User: The target is a DUF4065 domain-containing protein from an unclassified Nitrosopumilus.

Target sequence: MVLFADNSTIRILNSFCDVSMNEFDNRLKLQKIAFLAQKLGAVGGFTFSWYKRGPYSPSLTQALFQCEQVGQLGKKQQLKPHEEKIIEQIIKLTGENGVDDPKILELHASVWYLIPDWQEPPNIEHVISVMSSEKPAYSQAEVSQAISNVLKFRKTAAA

Starting minibinder: EEDLFEILDKAFAKQPKIYFKAKKDLHDYLHHGHSHSSLSPAELAALIAETKAKVQLLLKAHEILAGGEDDPEKQKEVRKIIKAAQ

Predicted structure:
Amino acid sequence: MVLFADNSTIRILNSFCDVSMNEFDNRLKLQKIAFLAQKLGAVGGFTFSWYKRGPYSPSLTQALFQCEQVGQLGKKQQLKPHEEKIIEQIIKLTGENGVDDPKILELHASVWYLIPDWQEPPNIEHVISVMSSEKPAYSQAEVSQAISNVLKFRKTAAA
Amino acid sequence: EEDLFEILDKAFAKQPKIYFKAKKDLHDYLHHGHSHSSLSPAELAALIAETKAKVQLLLKAHEILAGGEDDPEKQKEVRKIIKAAQ
Repeated sequence: MVLFADNSTIRILNSFCDVSMNEFDNRLKLQKIAFLAQKLGAVGGFTFSWYKRGPYSPSLTQALFQCEQVGQLGKKQQLKPHEEKIIEQIIKLTGENGVDDPKILELHASVWYLIPDWQEPPNIEHVISVMSSEKPAYSQAEVSQAISNVLKFRKTAAA
Repeated sequence: EEDLFEILDKAFAKQPKIYFKAKKDLHDYLHHGHSHSSLSPAELAALIAETKAKVQLLLKAHEILAGGEDDPEKQKEVRKIIKAAQ
């Protein structure tokens, strides 16, 4: 059995978000926030794959339903200082209104997925090309701004 | 038409709820001699096995769909798995 009290990603979701698993849209929101939290250094162990609606982890969905069944979903716990910092960074990354905007969440998560942690310098042309071909609803200006936002926080996540 | 990812997510979301509830109900029976479930311990065990198998099928559907949402053959296989898991 996974101990959810020790999972930083789940603690962040429980503290920061409406964690309802009842509706598709909220399940999708939790996925993007969890992805960004792990990119910013949260320990969660969830592996995300590429989907048109942004990075998604089936194992996170399973973990959240198990958390719900054992009464731990939405249970707030005192966050560690680095977890509080990660929440602050998510808000700065997406903007205060962006944490509830599915398009802003999808955009930033998708962009960050396409920039491997090991890749220096990041291949910005590749990110723009993939986003243009696979997610054409986002303008090049929107993608470029999201890349700039991600690169700012990607450096701090390595610290 | 509802997109395939959303169809898969809804099918996938259904099974873990059933699976984990059935496991809790069986555990309560085995440790407390009773549970609030209307299902017998044998029926709960069968439901656990059934939902576990459906979850594994739907996890395979996610493996196929990820990165392949525009591939008609992958779309066809994912739809087949979703139907089999109903």

Reply: All structures and binding effects discussed here are computed predictions, not measurements.

User: How does the binder substitution K21E fare compared with the starting design?

Reply: It is predicted to fare about equally. Lys21, in the binder's first helix, only grazes target Gln69, and glutamate does the same. Reversing the charge seems to matter little beside this neutral amide. The starting design remains the parent.

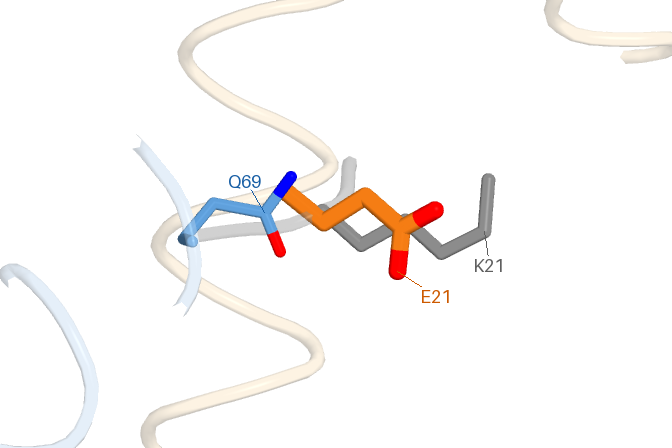
K21E beside target Gln69, with the old side chain in gray, the new one in orange and the target in blue. In every panel, a dashed line is a polar contact in that particular model; the text goes by what most predictions agree on, which may be fewer bonds.

User: Is V55I predicted to strengthen or weaken binding?

Reply: It is predicted to strengthen it, and this design becomes the parent. Position 55, in the second helix, makes only marginal contact with target Gln62 with either side chain. Elsewhere, binder Phe20 now packs against target Phe65, while target Tyr51 loses a hydrogen bond from binder His62 and close packing from binder Leu65. Isoleucine's extra carbon may adjust how the helices sit, but these mixed changes do not clearly explain the gain.

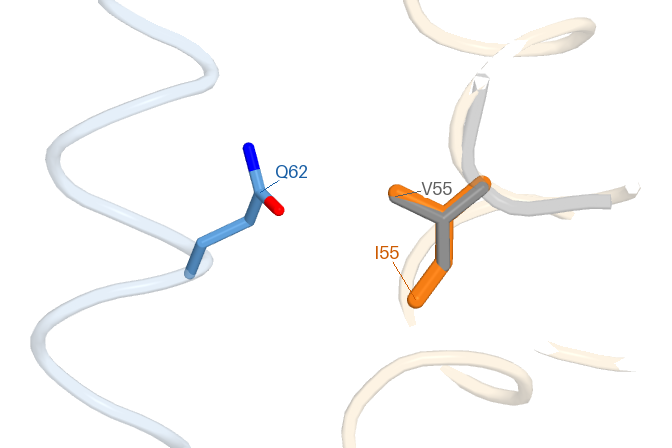
V55I near target Gln62.

User: What is the expected outcome of L65Q relative to the parent?

Reply: Binding is likely to be greatly impaired. Leu65, at the end of the second helix, lightly touches target Tyr51. Glutamine makes no lasting contact, and the binder adopts a different pose. So light a contact hardly explains the loss; the nonpolar leucine may instead help hold this end of the binder in shape. Leu65 stays.

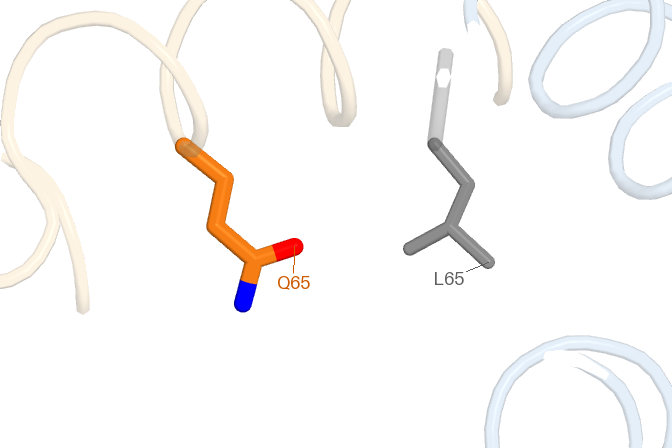
L65Q, with the parent laid onto the new pose and no target residue close enough to draw.

User: Does F5M make this a weaker binder?

Reply: Yes, predicted binding is weaker. Phe5, early in the first helix, nestles among target Phe24, Leu28, Tyr51, Arg53 and Tyr56. Methionine keeps the aromatic neighbors but loses Leu28 and Arg53. Binder Ala13 also leaves target Arg27, although binder His62 gains packing and a hydrogen bond with target Tyr51. A slim, flexible chain probably fills this pocket less well than a flat ring, so the parent keeps Phe5.

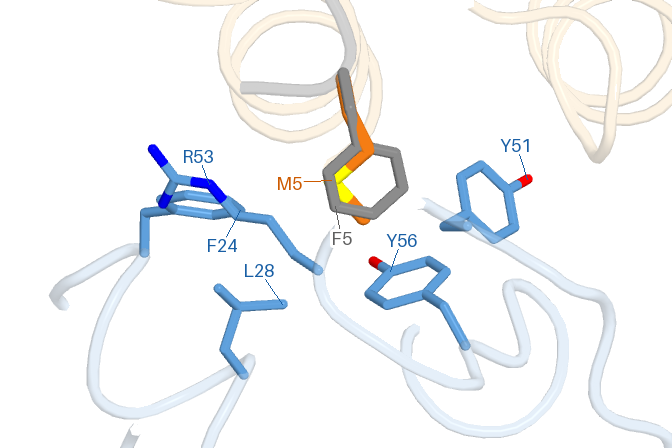
F5M among target Phe24, Leu28, Tyr51, Arg53 and Tyr56.

User: How does F5L fare against the parent?

Reply: It is predicted to fare worse and is not kept. Leucine reaches target Phe24, Tyr51, Arg53 and Tyr56 but misses Leu28. Binder His62 and Leu65 engage target Tyr51 more closely, while binder Ala13 and Phe20 lose target Arg27 and Phe65, respectively. Both leucine and methionine fall short of target Leu28, suggesting that the pocket needs phenylalanine's shape as well as its hydrophobicity.

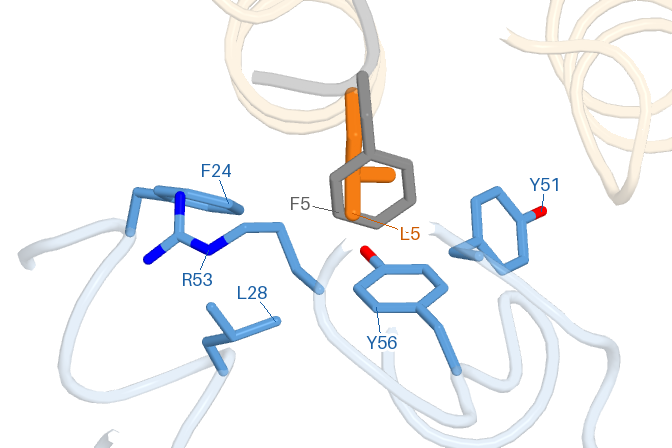
F5L among target Phe24, Leu28, Tyr51, Arg53 and Tyr56.

User: Should L65R strengthen or weaken binding?

Reply: It is predicted to weaken it greatly, so the parent stands. Leucine sits at the edge of target Tyr51, whereas the arginine design cannot be placed reliably, leaving no new contacts to interpret. Together with the glutamine result, this suggests that binder position 65 tolerates polar side chains poorly.

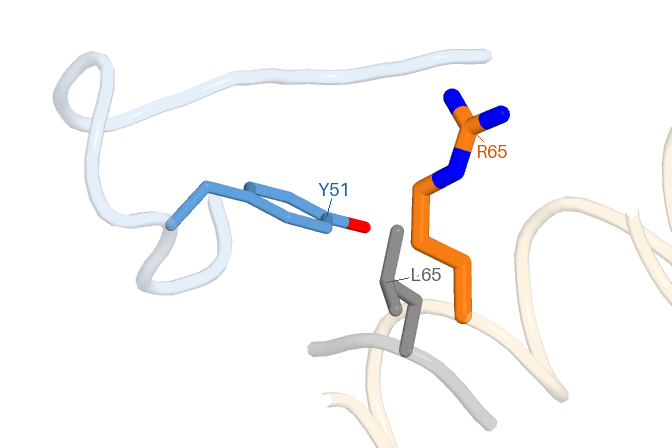
L65R laid onto the parent's pose, beside target Tyr51.

User: Report the expected outcome of E69D.

Reply: It is likely comparable to the parent. Glu69, in the loop after the second helix, rests against target Tyr51 and Lys52 and hydrogen-bonds to the Lys52 backbone. The shorter aspartate holds none of these contacts steadily, but binder His62 and Leu65 gain packing against target Tyr51. Either that compensates or the glutamate contributes little. The parent keeps Glu69.

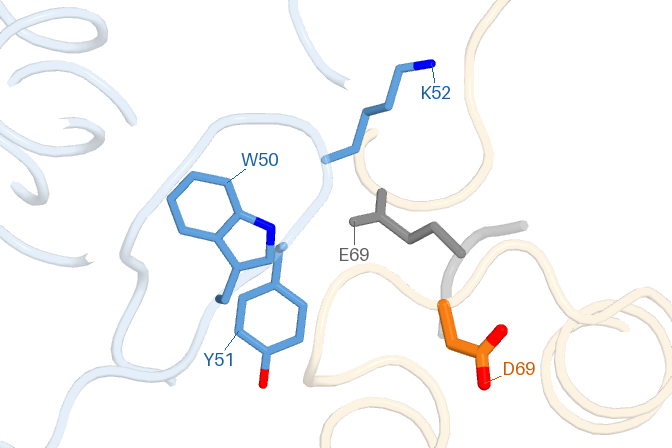
E69D near target Trp50, Tyr51 and Lys52.

User: Does D9E weaken the binder?

Reply: No, it is predicted to bind more strongly. Asp9, in the first helix, touches target Phe24, forms a salt bridge with Arg27 and hydrogen-bonds to Tyr56. Glutamate keeps the Phe24 contact and the salt bridge, and trades the hydrogen bond for packing against Tyr56. Binder Lys10 also gains contact with target Phe24, and binder Pro16 with target Gln62. The extra methylene plausibly lies along the aromatic rings while the carboxylate still reaches the arginine. The parent now carries V55I and D9E.

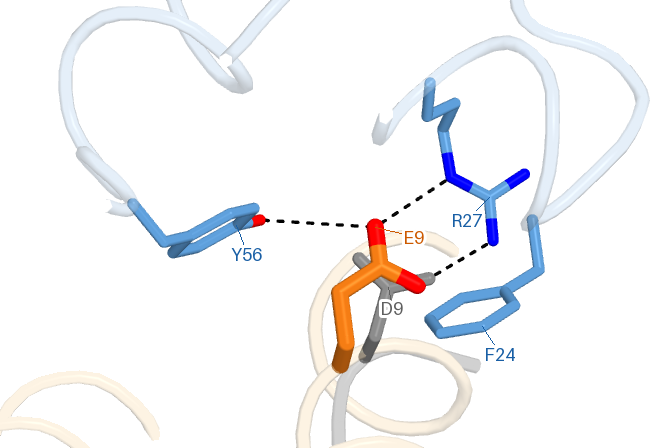
D9E with target Phe24, Arg27 and Tyr56.

User: How does L65R fare on this parent?

Reply: It is predicted to fare far worse and is dropped. Leucine's glancing contact with target Tyr51 again gives way to a design with no dependable binding pose. Having glutamate at binder position 9 evidently does not offset the cost of arginine here.

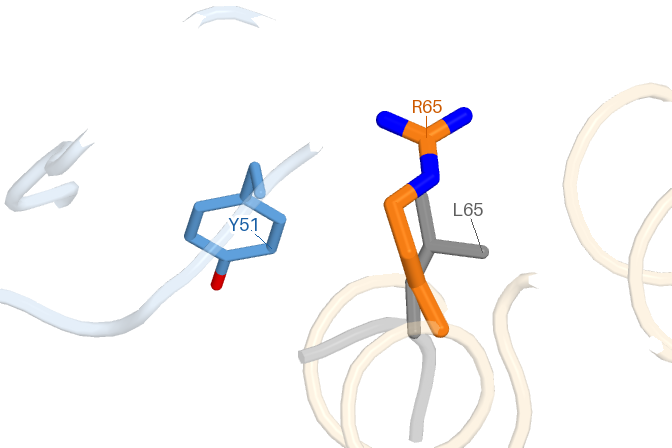
L65R overlaid on the pose of the Glu9 parent, beside target Tyr51.

User: Is E9Y expected to strengthen or weaken binding?

Reply: It is expected to weaken it sharply. Binder Glu9 lies against target Phe24 and Tyr56 and pairs with Arg27, while the tyrosine design has no trustworthy pose. Tyrosine cannot form that salt bridge, and its ring may crowd the site. Aspartate and glutamate both support a bound pose, which points to a need for an acid. Glu9 stays.

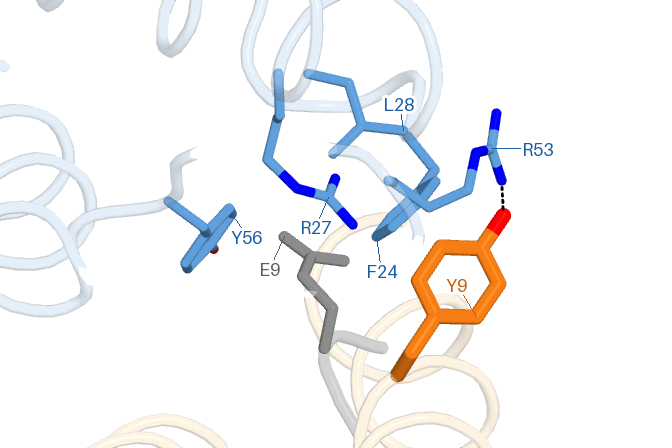
E9Y with target Phe24, Arg27, Leu28, Arg53 and Tyr56.

User: What outcome is expected for E6V?

Reply: Binding is likely comparable, and the parent is unchanged. Glu6, in the first helix, contacts target Phe24 and forms a salt bridge with target Arg53. Valine keeps only the Phe24 contact, while binder His62 gains a hydrogen bond to target Tyr51. This salt bridge appears dispensable, perhaps because binder Asp3 pairs with the same arginine.

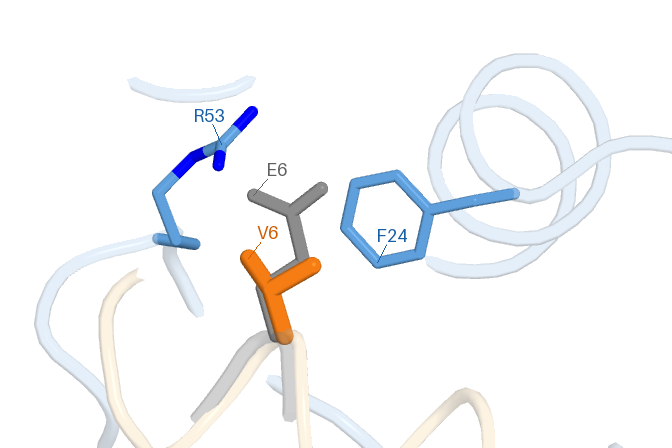
E6V beside target Phe24 and Arg53.

User: Does F5L make the current parent a weaker binder?

Reply: Yes, much weaker by prediction. Leucine retains target Phe24, Tyr51 and Tyr56 but loses Leu28 and Arg53. Binder Glu6 also loses its salt bridge to target Arg53, and binder Lys10 and Phe12 come away from target Phe24 and Pro58, respectively, although binder His62 gains a hydrogen bond to target Tyr51. Phe5 is retained; its ring seems to seat this whole stretch of helix.

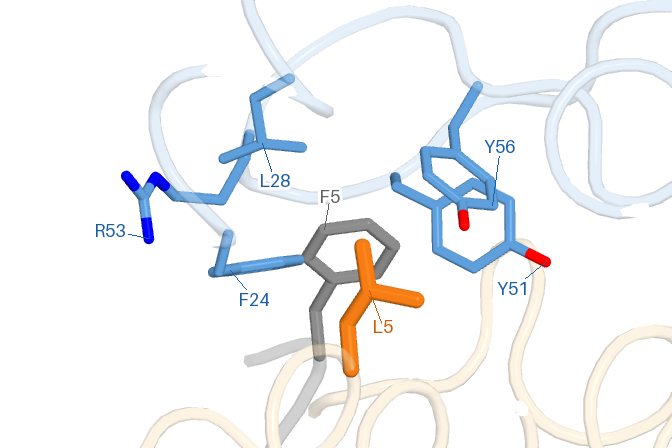
F5L in the Glu9 parent, among target Phe24, Leu28, Tyr51, Arg53 and Tyr56.

User: How does E6W compare with the parent?

Reply: It is predicted to fare about equally. Tryptophan keeps the contact with target Phe24 and gives up the salt bridge to Arg53. Binder Lys10 leaves target Phe24 and sits near the similarly charged target Arg27, while binder His62 gains a hydrogen bond to target Tyr51. The large ring brings no apparent net benefit, so Glu6 stays.

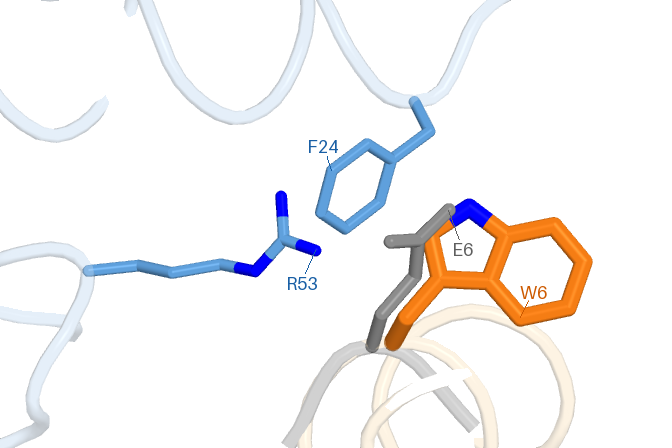
E6W beside target Phe24 and Arg53.

User: Is E6R predicted to strengthen or weaken binding?

Reply: Neither; predicted binding stays about the same. Arginine still leans on target Phe24, but puts a positive charge near target Arg53 in place of the salt bridge. The hydrogen bond from binder His62 to target Tyr51 appears again. Every residue tried at binder position 6 touches target Phe24, and neither charge nor size seems decisive. The parent is unchanged.

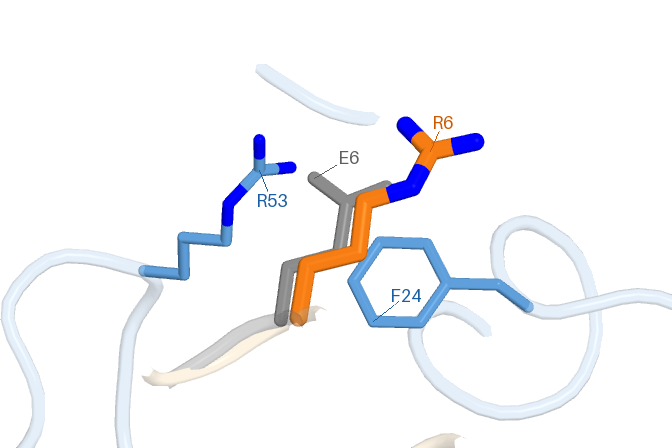
E6R beside target Phe24 and Arg53.

User: Report the expected outcome of K21L.

Reply: Binding is likely to be severely impaired. Binder Lys21 only brushes target Gln69, yet the leucine design has no reliable placement on the target. The contacts do not explain this. Since glutamate was tolerated in the starting design, the position may need a polar side chain of either charge. Lys21 stays.

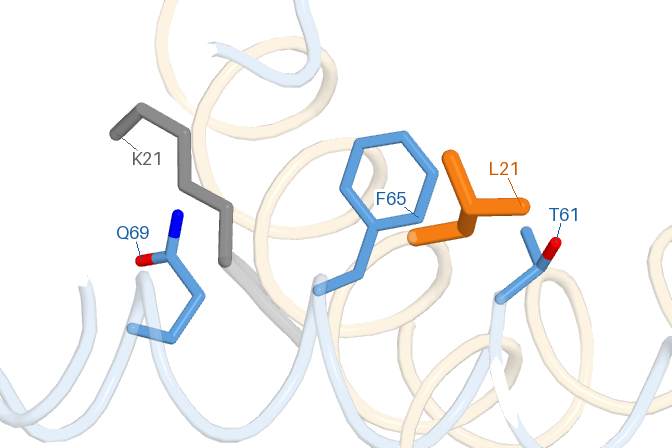
K21L laid onto the parent's pose, near target Thr61, Phe65 and Gln69.

User: Does P16A make this a weaker binder?

Reply: No, it is modelled as a stronger one. Pro16, within the first helix, contacts target Gln62 and Phe65. Alanine keeps only Phe65, and binder His62 gains a hydrogen bond to target Tyr51. Proline lacks the backbone NH that a helix uses for hydrogen bonding, whereas alanine favors helices, so the benefit may come from a more regular helix. P16A joins V55I and D9E in the parent.

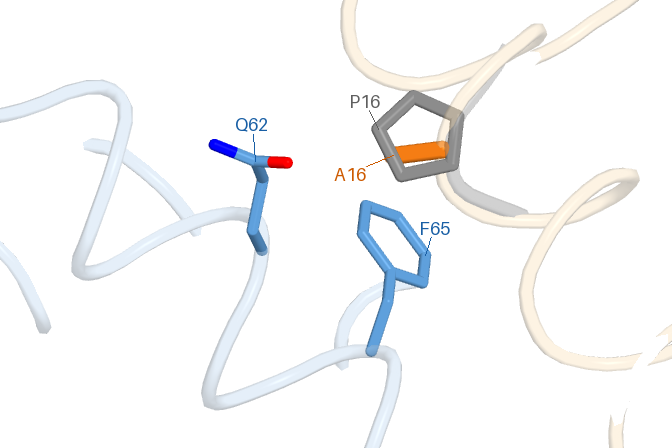
P16A beside target Gln62 and Phe65.

User: How does D3E fare against this parent?

Reply: It is predicted to fare about equally. Asp3, in the loop before the first helix, forms a salt bridge with target Arg53. Glutamate preserves it and adds packing against the same residue. A flexible loop can probably bring either acid within reach. The parent keeps Asp3.

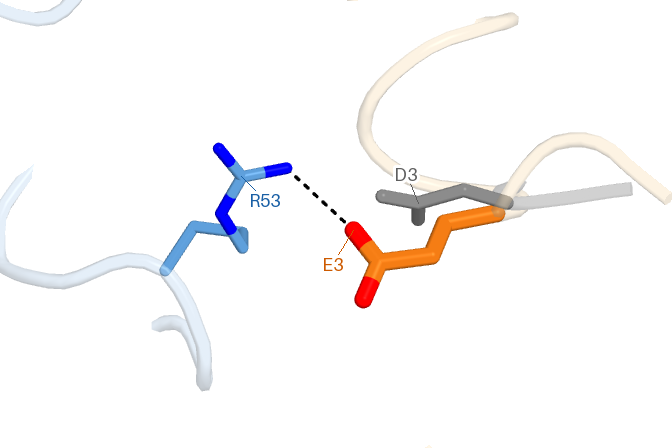
D3E beside target Arg53.

User: Should I55V strengthen or weaken binding?

Reply: Neither; computed binding is about the same, and Ile55 stays. Both side chains just skim target Gln62, though with valine binder His62 loses a hydrogen bond to target Tyr51. Isoleucine's earlier advantage is not evident alongside binder Glu9 and Ala16, so its value may depend on the surrounding sequence.

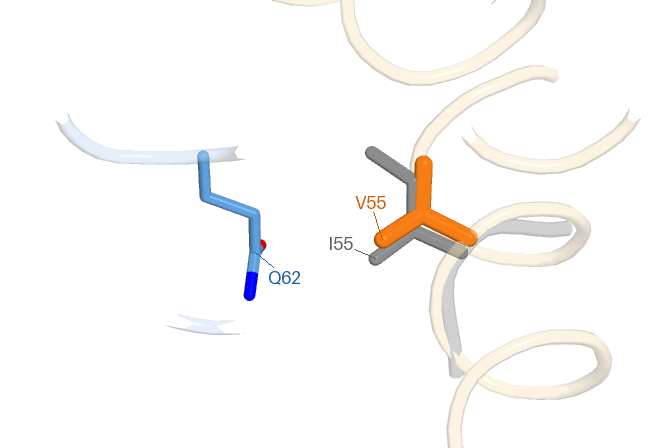
I55V near target Gln62.

User: Which design is best overall?

Reply: The design carrying D9E, P16A and V55I is predicted to bind far better than the start, with a confidently modelled interface.

Its sequence: EEDLFEILEKAFAKQAKIYFKAKKDLHDYLHHGHSHSSLSPAELAALIAETKAKIQLLLKAHEILAGGEDDPEKQKEVRKIIKAAQ

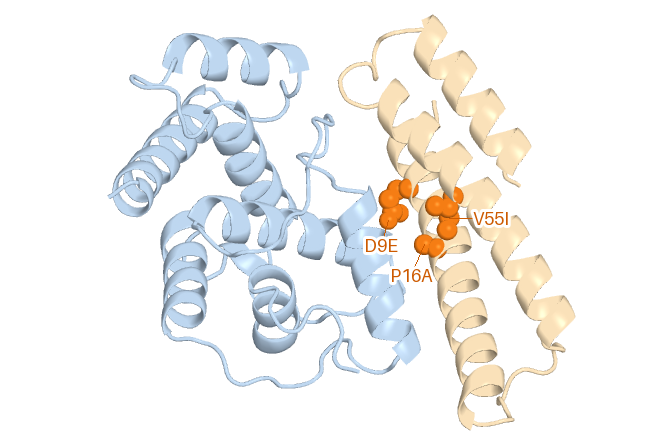
The final complex, with the target in pale blue, the binder in pale orange and the D9E, P16A and V55I side chains as orange spheres.

User: What does this target want from a binder?

Reply: The predictions favor a first helix anchored by Phe5 in the pocket formed by target Phe24, Leu28, Tyr51, Arg53 and Tyr56. They favor an acid at binder position 9, preferably glutamate, to pair with target Arg27, and alanine over proline at position 16, against target Phe65.

Binder Phe12, Ala13 and Phe20 extend the modelled interface along the target helix from Pro58 to Gln69, while binder His62 and the loop from Ala66 to Asp70 meet target Trp50, Tyr51 and Lys52. Of these binder residues, only Glu69 is tested by a substitution.

The predictions also favor keeping leucine at binder position 65 and a charged residue at 21. Position 6 is permissive, positions 3 and 69 accept either acid, and isoleucine at 55 helps or is neutral depending on context. They argue against methionine or leucine at 5, tyrosine at 9, leucine at 21, and glutamine or arginine at 65, even though positions 21 and 65 lie only at the fringe of the interface.